User: The site on PurS, a subunit of phosphoribosylformylglycinamidine synthase from the Terrabacteria group, mixes greasy side chains with amides and charges, mostly on loops. How can a 94-residue minibinder cover the former while satisfying the latter?

The target: MEETFSVRVDVMLRQEINDPQGLAIANGLRELGYHEVSKVRAGKRIDLQLRAENAEDAITKADSMASSLLANLVIEDYSITLI

The starting binder: SRRERMKRLLARMASLLFDQAIDLAEKNGIDPDETREAKAKFDANPEGMEEAAEAFAAIIDRLLKKVKDDPAGVILLNNYYDAFQLVEANWLSQ

Folding the sequences together gives this model.
């Protein structure tokens, strides 16, 4: 019997890669007067619901979704959280 | 040097992105030979990043025409394109 699970997938650029969006945000914050800002990195939070047999199955399914579509593992990492 | 290590990492990332596109081209019945040749040329001389980016965009465009009615395929291909653009931008900033 399958149940519905809520899952959060957080996708971030790998640490080694410069983040132009993050740099633009940091520069914008400094222009607004927040000069204490040194580094900003931006990513994607993807919240989804899926049917699964149990929590472990939900995580396994979400992992497959992340690695196949939600993240590009050449340049990104992801983490999965049940919500 | 740290600059040289970063360039080697970025070149490896670009090469791996070519592998992803080639694999997808084969799965979709698109002849990957020109893309394989572009990858080999880039692997031999990563200073050719701009030419590599043009070749990468070309195979993504061909794939998009093939999967235009598949929303998941379109998302994936746009992600591939954006990834290569990010790698190229990082390369140029070195």
């Amino acid at each position: 019997m399958e149940e519905t699970f809520s899952v959060r997938v957080d996708v971030m650029l790998r640490q080694e890669i410069n983040d132009p969006q993050g740099l633009a945000i940091a520069n914008g914050l400094r222009e607004l007067g927040y000069h204490e800002v040194s580094k900003v990195r931006a990513g994607k939070r993807i919240d989804l619901q899926l049917r699964a047999e149990n929590a472990e199955d939900a995580i396994t399914k979400a992992d497959s979704m992340a690695s196949s579509l939600l993240a590009n593992l050449v340049i990104e990492d992801y983490s999965i959280t049940l919500i | 040097s740290r600059r040289e290590r970063m360039k080697r990492l970025l070149a490896r990332m670009a090469s791996l992105l070519f592998d992803q596109a080639i694999d997808l081209a084969e799965k979709n019945g698109i002849d990957p030979d020109e893309t394989r040749e572009a990858k080999a040329k880039f692997d031999a001389n990563p200073e050719g990043m701009e030419e590599a980016a043009e070749a990468f965009a070309a195979i993504i465009d061909r794939l998009l025409k093939k999967v235009k009615d598949d929303p998941a395929g379109v998302i994936l291909l746009n992600n591939y394109y954006d990834a290569f653009q990010l790698v190229e931008a990082n390369w140029l900033s070195q």

Reply: Nothing here is measured in a lab; structures and outcomes alike are computed predictions. On binder helix 1, Met6 and Leu9 meet target Glu16, while Met13, Leu16 and Leu17 gather around target Val74. Helix 4 covers the target's Leu69, Ile75, Leu13, Ile17 and Pro20. Binder Gln20, Asn79 and Asn90 supply hydrogen bonds. Each binder variant is built on and compared with the incumbent, the best design so far.

User: Is the Gln20→Thr/Asn90→Thr variant a weaker or stronger partner for the target?

Reply: Much weaker, by prediction. Binder Thr20 loses glutamine's hydrogen bond to target Asn72. Thr90 still bonds to the backbone of target Asn18, but not its side chain. Threonine may be too short, and new contacts from binder Tyr80 and Ser93 do not compensate.

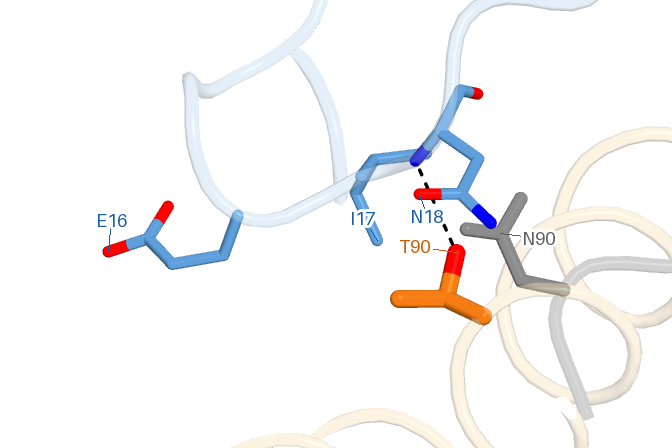
Asn90→Thr, with the old side chain gray, the new one orange, and target Glu16, Ile17 and Asn18 blue. These views use one predicted model apiece and draw its polar contacts as dashes; the description keeps to bonds found in a majority of the models.

User: Is Leu9→Glu/Ala83→Ile bad news for binding?

Reply: Yes, the prediction is very bad news. Binder Leu9 rests against target Glu16, so glutamate there brings negative charges together, probably repelling. Ile83 reaches target Asn72 as well as Ile75, but binder Asn79 loses its hydrogen bond to the backbone of target Leu69.

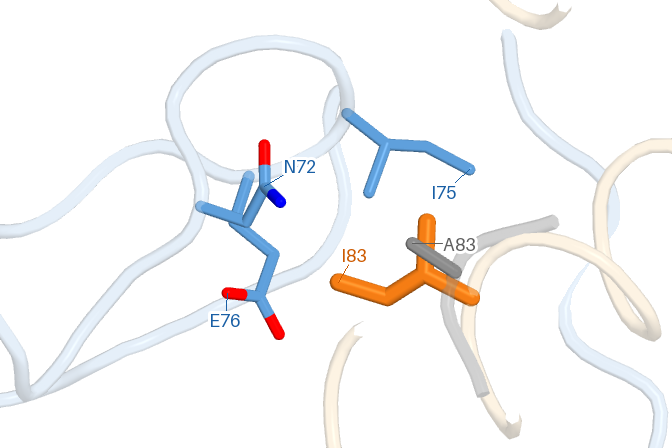
Ala83→Ile beside target Asn72, Ile75 and Glu76.

User: Would Pro71→Gln/Gln94→Ser outcompete the incumbent for the target?

Reply: Yes, it is predicted to, and it becomes the incumbent. Binder Gln94 only grazes target Asn18, and neither new residue makes a lasting contact, so the contacts don't explain the gain. Removing proline might steady helix 4, but neither mutation is tried alone.

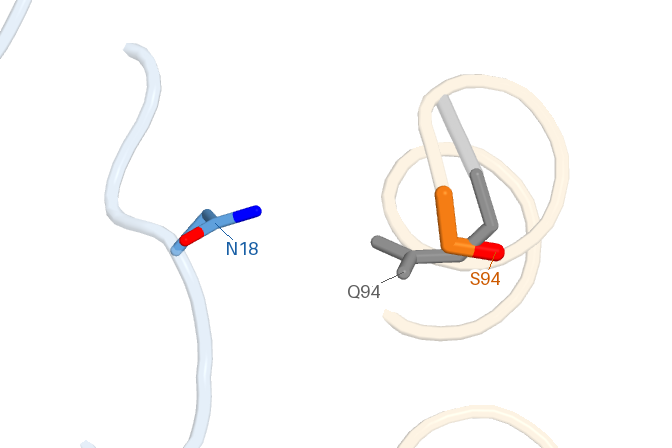
Gln94→Ser near target Asn18.

User: Does Leu10→Phe/Met13→Leu make a weaker or stronger partner?

Reply: Stronger, as modelled, and both mutations carry forward. Binder Phe10 reaches target Ile17, which Leu10 does not. Binder Leu13 keeps methionine's contacts with target Ile17 and Val74 but gives up Arg14. Elsewhere, binder Gln20 gains contact with target Val74, while Asn79 loses its bond to target Leu69's backbone. Better burial of greasy side chains may explain the gain, which belongs to the pair.

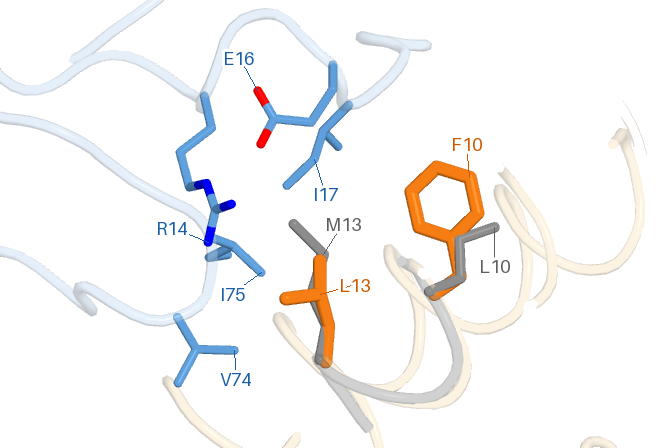
Leu10→Phe/Met13→Leu with target Arg14, Glu16, Ile17, Val74 and Ile75.

User: Is Arg62→Lys/Lys65→Glu bad news for binding?

Reply: Yes, predicted binding is worse. Both positions lie on binder helix 3, without lasting target contact before or after, so the interface offers no explanation. The charge reversal might affect the binder itself.

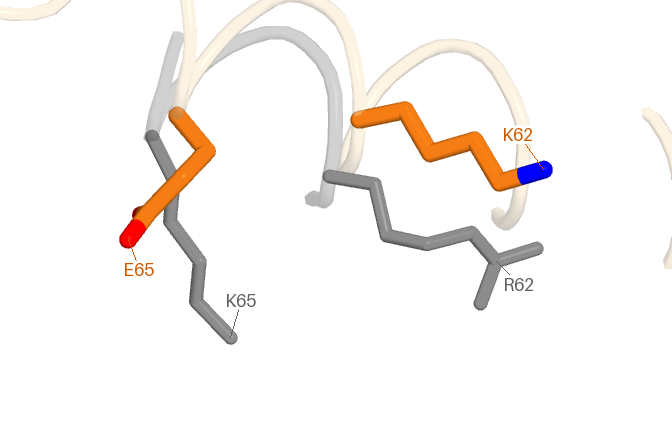
Arg62→Lys/Lys65→Glu, with no target residue close enough to draw.

User: Would Val87→Ile/Asn90→Asp outcompete the incumbent?

Reply: No, it is expected to lose badly. Binder Ile87 engages target Ile17 and Ile75, where valine only brushes the latter. Asp90 bonds to target Asn18's side chain instead of its backbone, and binder Phe10 and Leu13 both lose target Ile17. The new helix 4 contacts may come at helix 1's expense.

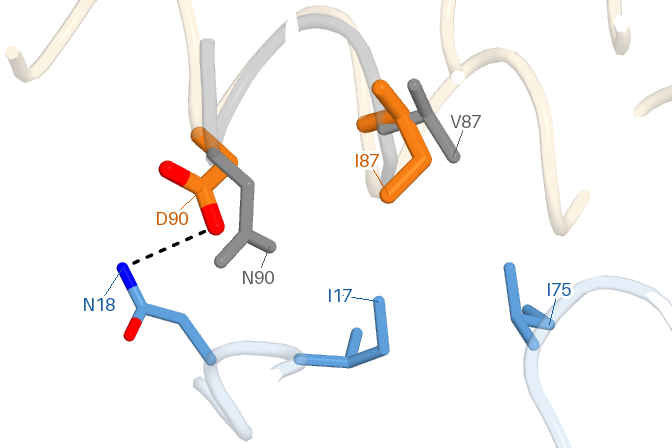
Val87→Ile/Asn90→Asp with target Ile17, Asn18 and Ile75.

User: Is Met6→Glu/Leu17→Phe a weaker or stronger partner?

Reply: Far weaker, the prediction suggests. Binder Phe17 keeps target Val74 and adds Asn72 and Ile75, but Glu6 loses methionine's contact with target Glu16. An acid may be unwelcome near that glutamate, or the ring may fit poorly despite touching more.

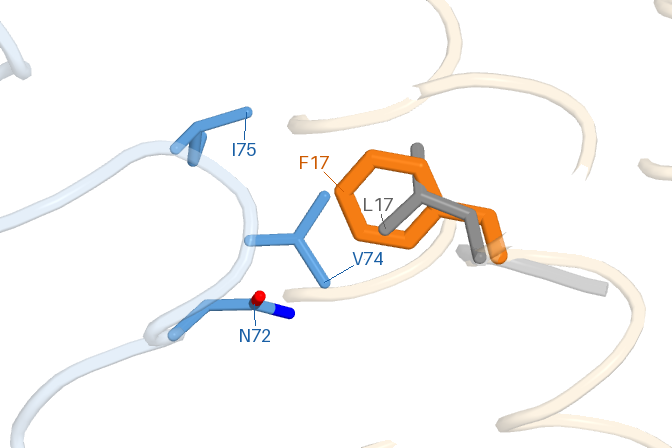
Leu17→Phe beside target Asn72, Val74 and Ile75.

User: Does Phe10→Gln/Leu16→Phe spell trouble for binding?

Reply: Yes, serious trouble is predicted. Binder Gln10 loses the ring's contact with target Ile17, while Phe16 simply meets target Val74 as leucine does. A polar amide is probably a poor cover for isoleucine.

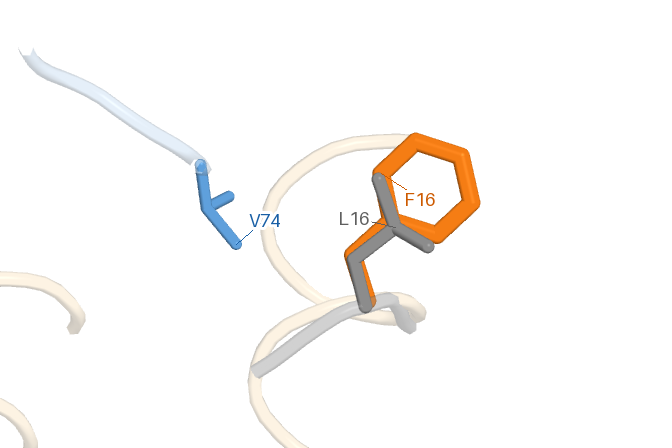
Leu16→Phe beside target Val74.

User: Would Phe10→Val/Asn90→Lys beat the incumbent to the target?

Reply: No, it is predicted to lose heavily, with no reliable placement on the target. Valine is probably too short to replace binder Phe10 against target Ile17, and lysine may not reproduce Asn90's bond to target Asn18's backbone.

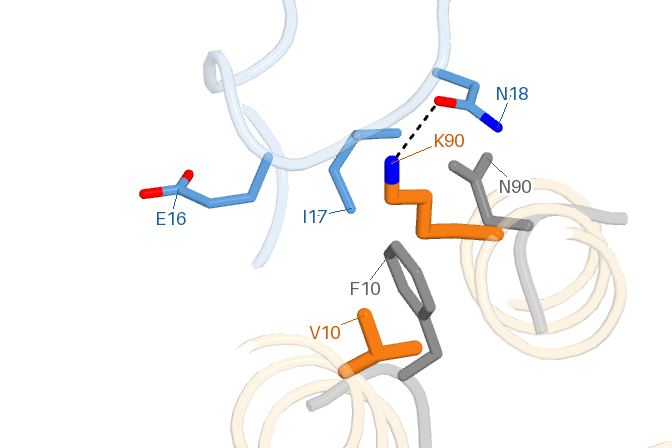
Phe10→Val/Asn90→Lys with target Glu16, Ile17 and Asn18.

User: Is Leu76→His/Tyr80→Phe a weaker or stronger partner?

Reply: Much weaker, as computed, and its bound arrangement is uncertain. In the incumbent, Leu76 lies against target Leu69 and Tyr80 skims target Asn72. Polar histidine may suit that leucine poorly, though the missing tyrosine hydroxyl could also matter.

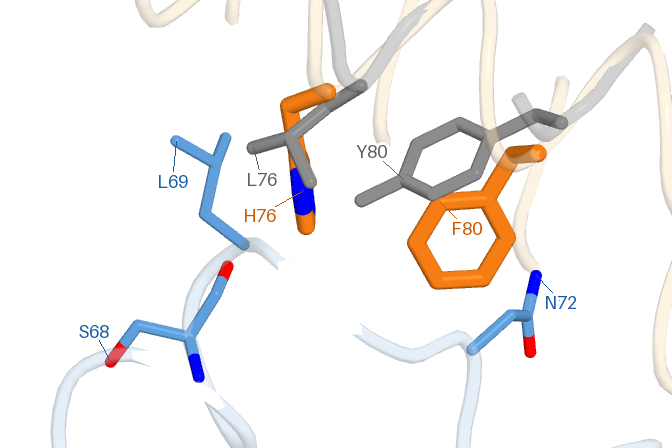
Leu76→His/Tyr80→Phe with target Ser68, Leu69 and Asn72.

User: Is Leu76→Ala/Leu86→Tyr bad news?

Reply: Yes, very bad news for predicted binding. Binder Ala76 no longer reaches target Leu69. Tyr86 keeps the target's Leu13 and Pro20 but trades its Ile17 for its Ile75, and binder Leu13 also loses target Ile17. One side chain seems too small, the other perhaps too bulky.

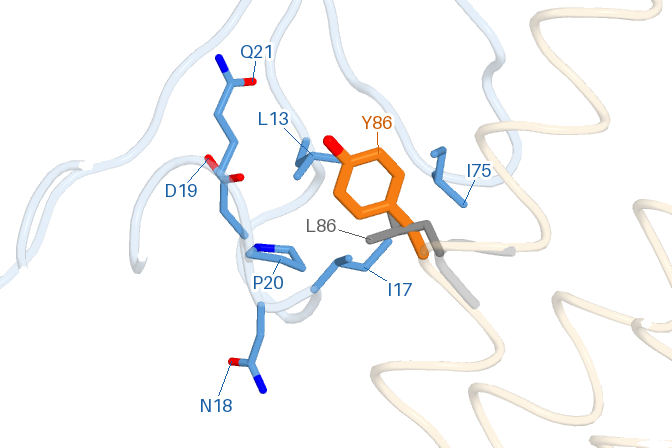
Leu86→Tyr among target Leu13, Ile17, Pro20 and Ile75.

User: Would Leu13→Met/Leu76→Ile outcompete the incumbent?

Reply: No, its computed binding falls far behind. Binder Ile76 still touches target Leu69, but Met13 holds only target Val74. Binder Leu9, Phe10 and Leu16 lose their contacts, while Arg2 bonds to target Glu16 and Asn18, and Met6 meets target Ile17. Helix 1 seems to shift, and either mutation could be responsible.

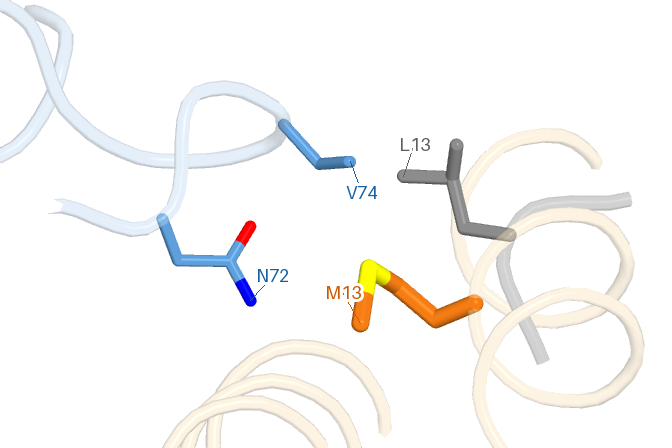
Leu13→Met near target Asn72 and Val74, with the old binder laid onto the new pose.

User: Is Leu17→Lys/Gly73→Ala a weaker or stronger partner?

Reply: Far weaker in the prediction, which yields no trustworthy complex. Binder Leu17 covers target Val74, whereas Gly73 on helix 4 has no stable target contact. A charge against valine is the likelier problem, though it is not isolated.

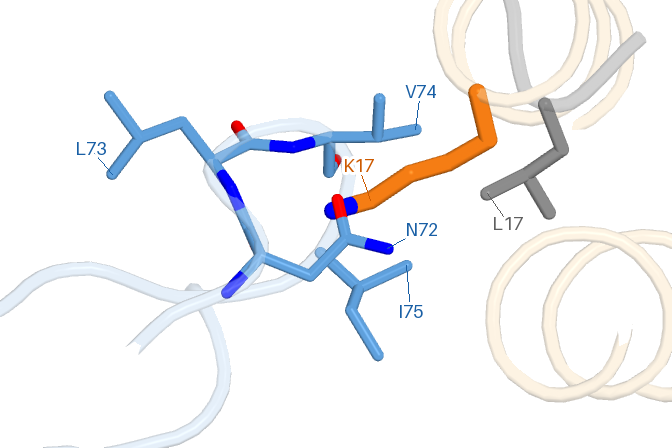
Leu17→Lys near target Asn72, Leu73, Val74 and Ile75, with the variant laid onto the incumbent's pose.

User: Is Leu17→Arg/Leu76→Thr bad news for binding?

Reply: Yes, a large loss is predicted, and the binder's position is unresolved. The replaced leucines cover target Val74 and Leu69. Charged arginine and small, polar threonine probably undermine hydrophobic contact on both helices at once.

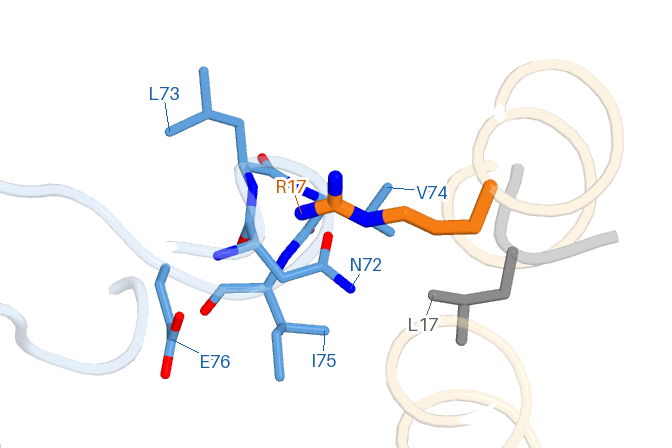
Leu17→Arg near target Asn72, Val74 and Glu76, with the variant superposed on the incumbent's pose.

User: Would Ala72→Trp/Val87→Tyr win the target from the incumbent?

Reply: No, it is expected to lose by a wide margin, without a dependable binding mode. Binder Ala72 and Val87 only brush target Leu69 and Ile75, respectively. Light contact need not mean spare room, and large rings may crowd helix 4.

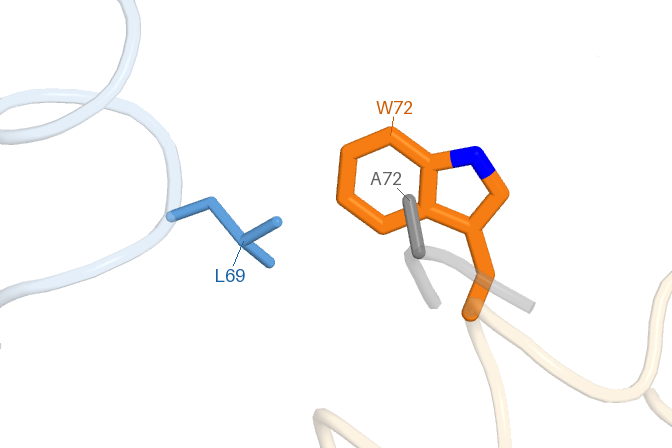
Ala72→Trp beside target Leu69.

User: Is Asn79→Leu/Asn90→Ile a weaker or stronger partner?

Reply: Much weaker, as modelled, with no convincing fit. In the incumbent, Asn79 hydrogen-bonds to target Asn72, and Asn90 to target Asn18's backbone. Hydrocarbon side chains can make neither bond, which plausibly leaves those polar groups unsatisfied.

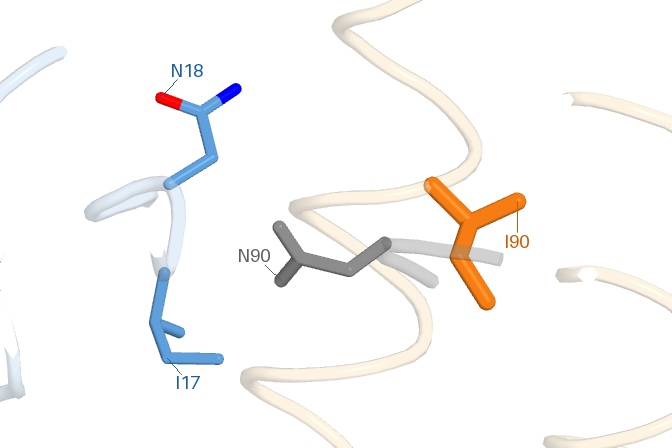
Asn90→Ile beside target Ile17 and Asn18.

User: Does Leu13→Ile/Leu17→Thr mean bad news for binding?

Reply: Yes, predicted binding drops sharply. Binder Ile13 keeps target Val74 but loses Ile17, and Thr17 lets go of that valine. Binder Arg2 and Met6 again gain contacts as Leu9, Phe10 and Leu16 lose theirs. Both replacements branch near the backbone, which may suit this helix and its packing less than leucine.

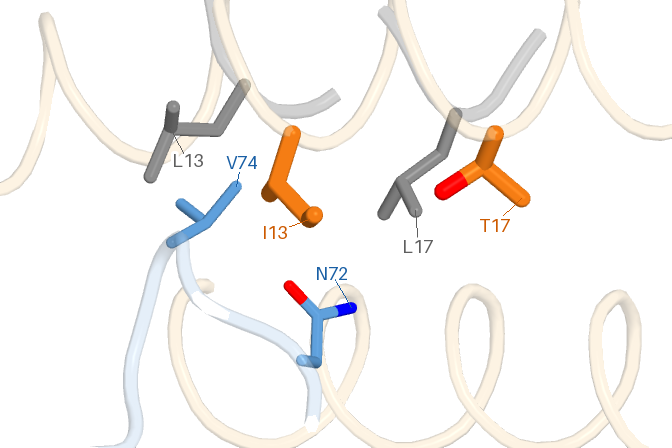
Leu13→Ile/Leu17→Thr near target Asn72 and Val74, with the old binder laid onto the new pose.

User: Would Gln20→Glu/Leu76→Met outcompete the incumbent?

Reply: No, a heavy defeat is predicted. Binder Glu20 loses the hydrogen bond to target Asn72 and scarcely meets Val74, while Met76 only skims target Ser68 and Leu69. Glutamate has glutamine's length but lacks its hydrogen-bond donor, and flexible methionine may sit less snugly than leucine.

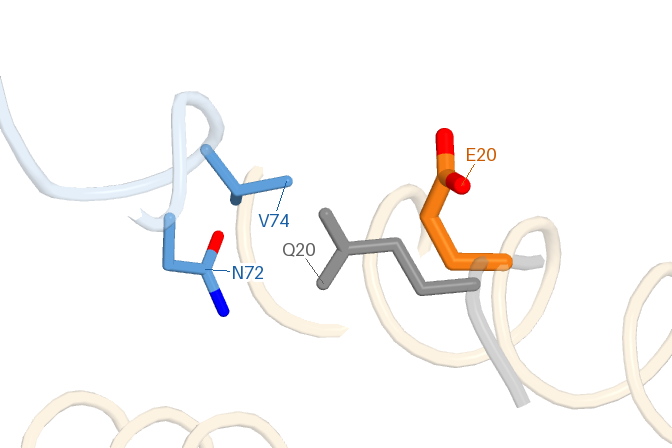
Gln20→Glu beside target Asn72 and Val74.

User: Is Leu17→Pro/Asp61→Glu a weaker or stronger partner?

Reply: Far weaker, by prediction, and no credible complex emerges. Proline removes the leucine covering target Val74 and probably distorts helix 1. Binder Asp61, on helix 3, has no lasting target contact, so its conservative replacement is the lesser suspect.

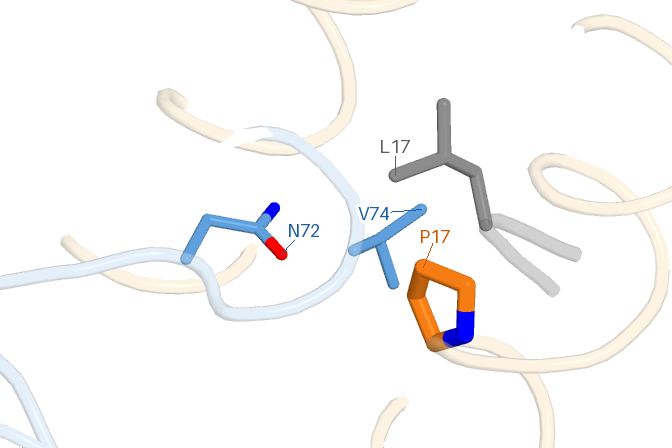
Leu17→Pro near target Asn72 and Val74, with the variant laid onto the incumbent's pose.

User: Which design comes out best overall?

Reply: The one carrying Leu10→Phe/Met13→Leu/Pro71→Gln/Gln94→Ser. It is predicted to bind better than the start, with a confidently modelled interface.

Its sequence: SRRERMKRLFARLASLLFDQAIDLAEKNGIDPDETREAKAKFDANPEGMEEAAEAFAAIIDRLLKKVKDDQAGVILLNNYYDAFQLVEANWLSS

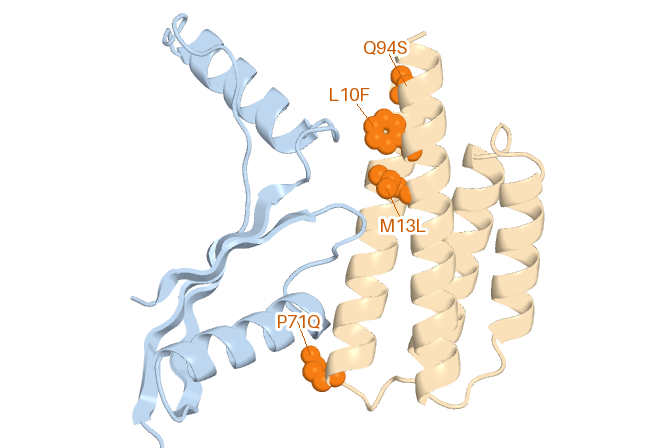
The final complex, with the target pale blue, the binder pale orange and side chains that differ from the start as orange spheres.

User: What does this target want from a binder?

Reply: The predictions favor fitted hydrophobic side chains on two helices. On binder helix 1, Met6 and Leu9 lie against target Glu16, Phe10 and Leu13 cover target Ile17, and Leu13, Leu16 and Leu17 surround target Val74. On helix 4, binder Ile75 and Leu76 meet target Leu69, small Ala83 faces target Ile75, and Leu86 sits among the target's Leu13, Ile17 and Pro20.

They also favor neutral amides opposite the target's asparagines: binder Gln20 and Asn79 for target Asn72, and binder Asn90 for target Asn18's backbone.

They disfavor acids near target Glu16 and, on the binder, charge or proline at 17, replacing leucine at 13, 17 or 76, giving up those amides, and large rings at 16, 72, 86 or 87. Because the mutations come in pairs, each preference is an inference, best supported at binder positions 17, 76 and 90, where varied replacements all accompany much weaker predicted binding.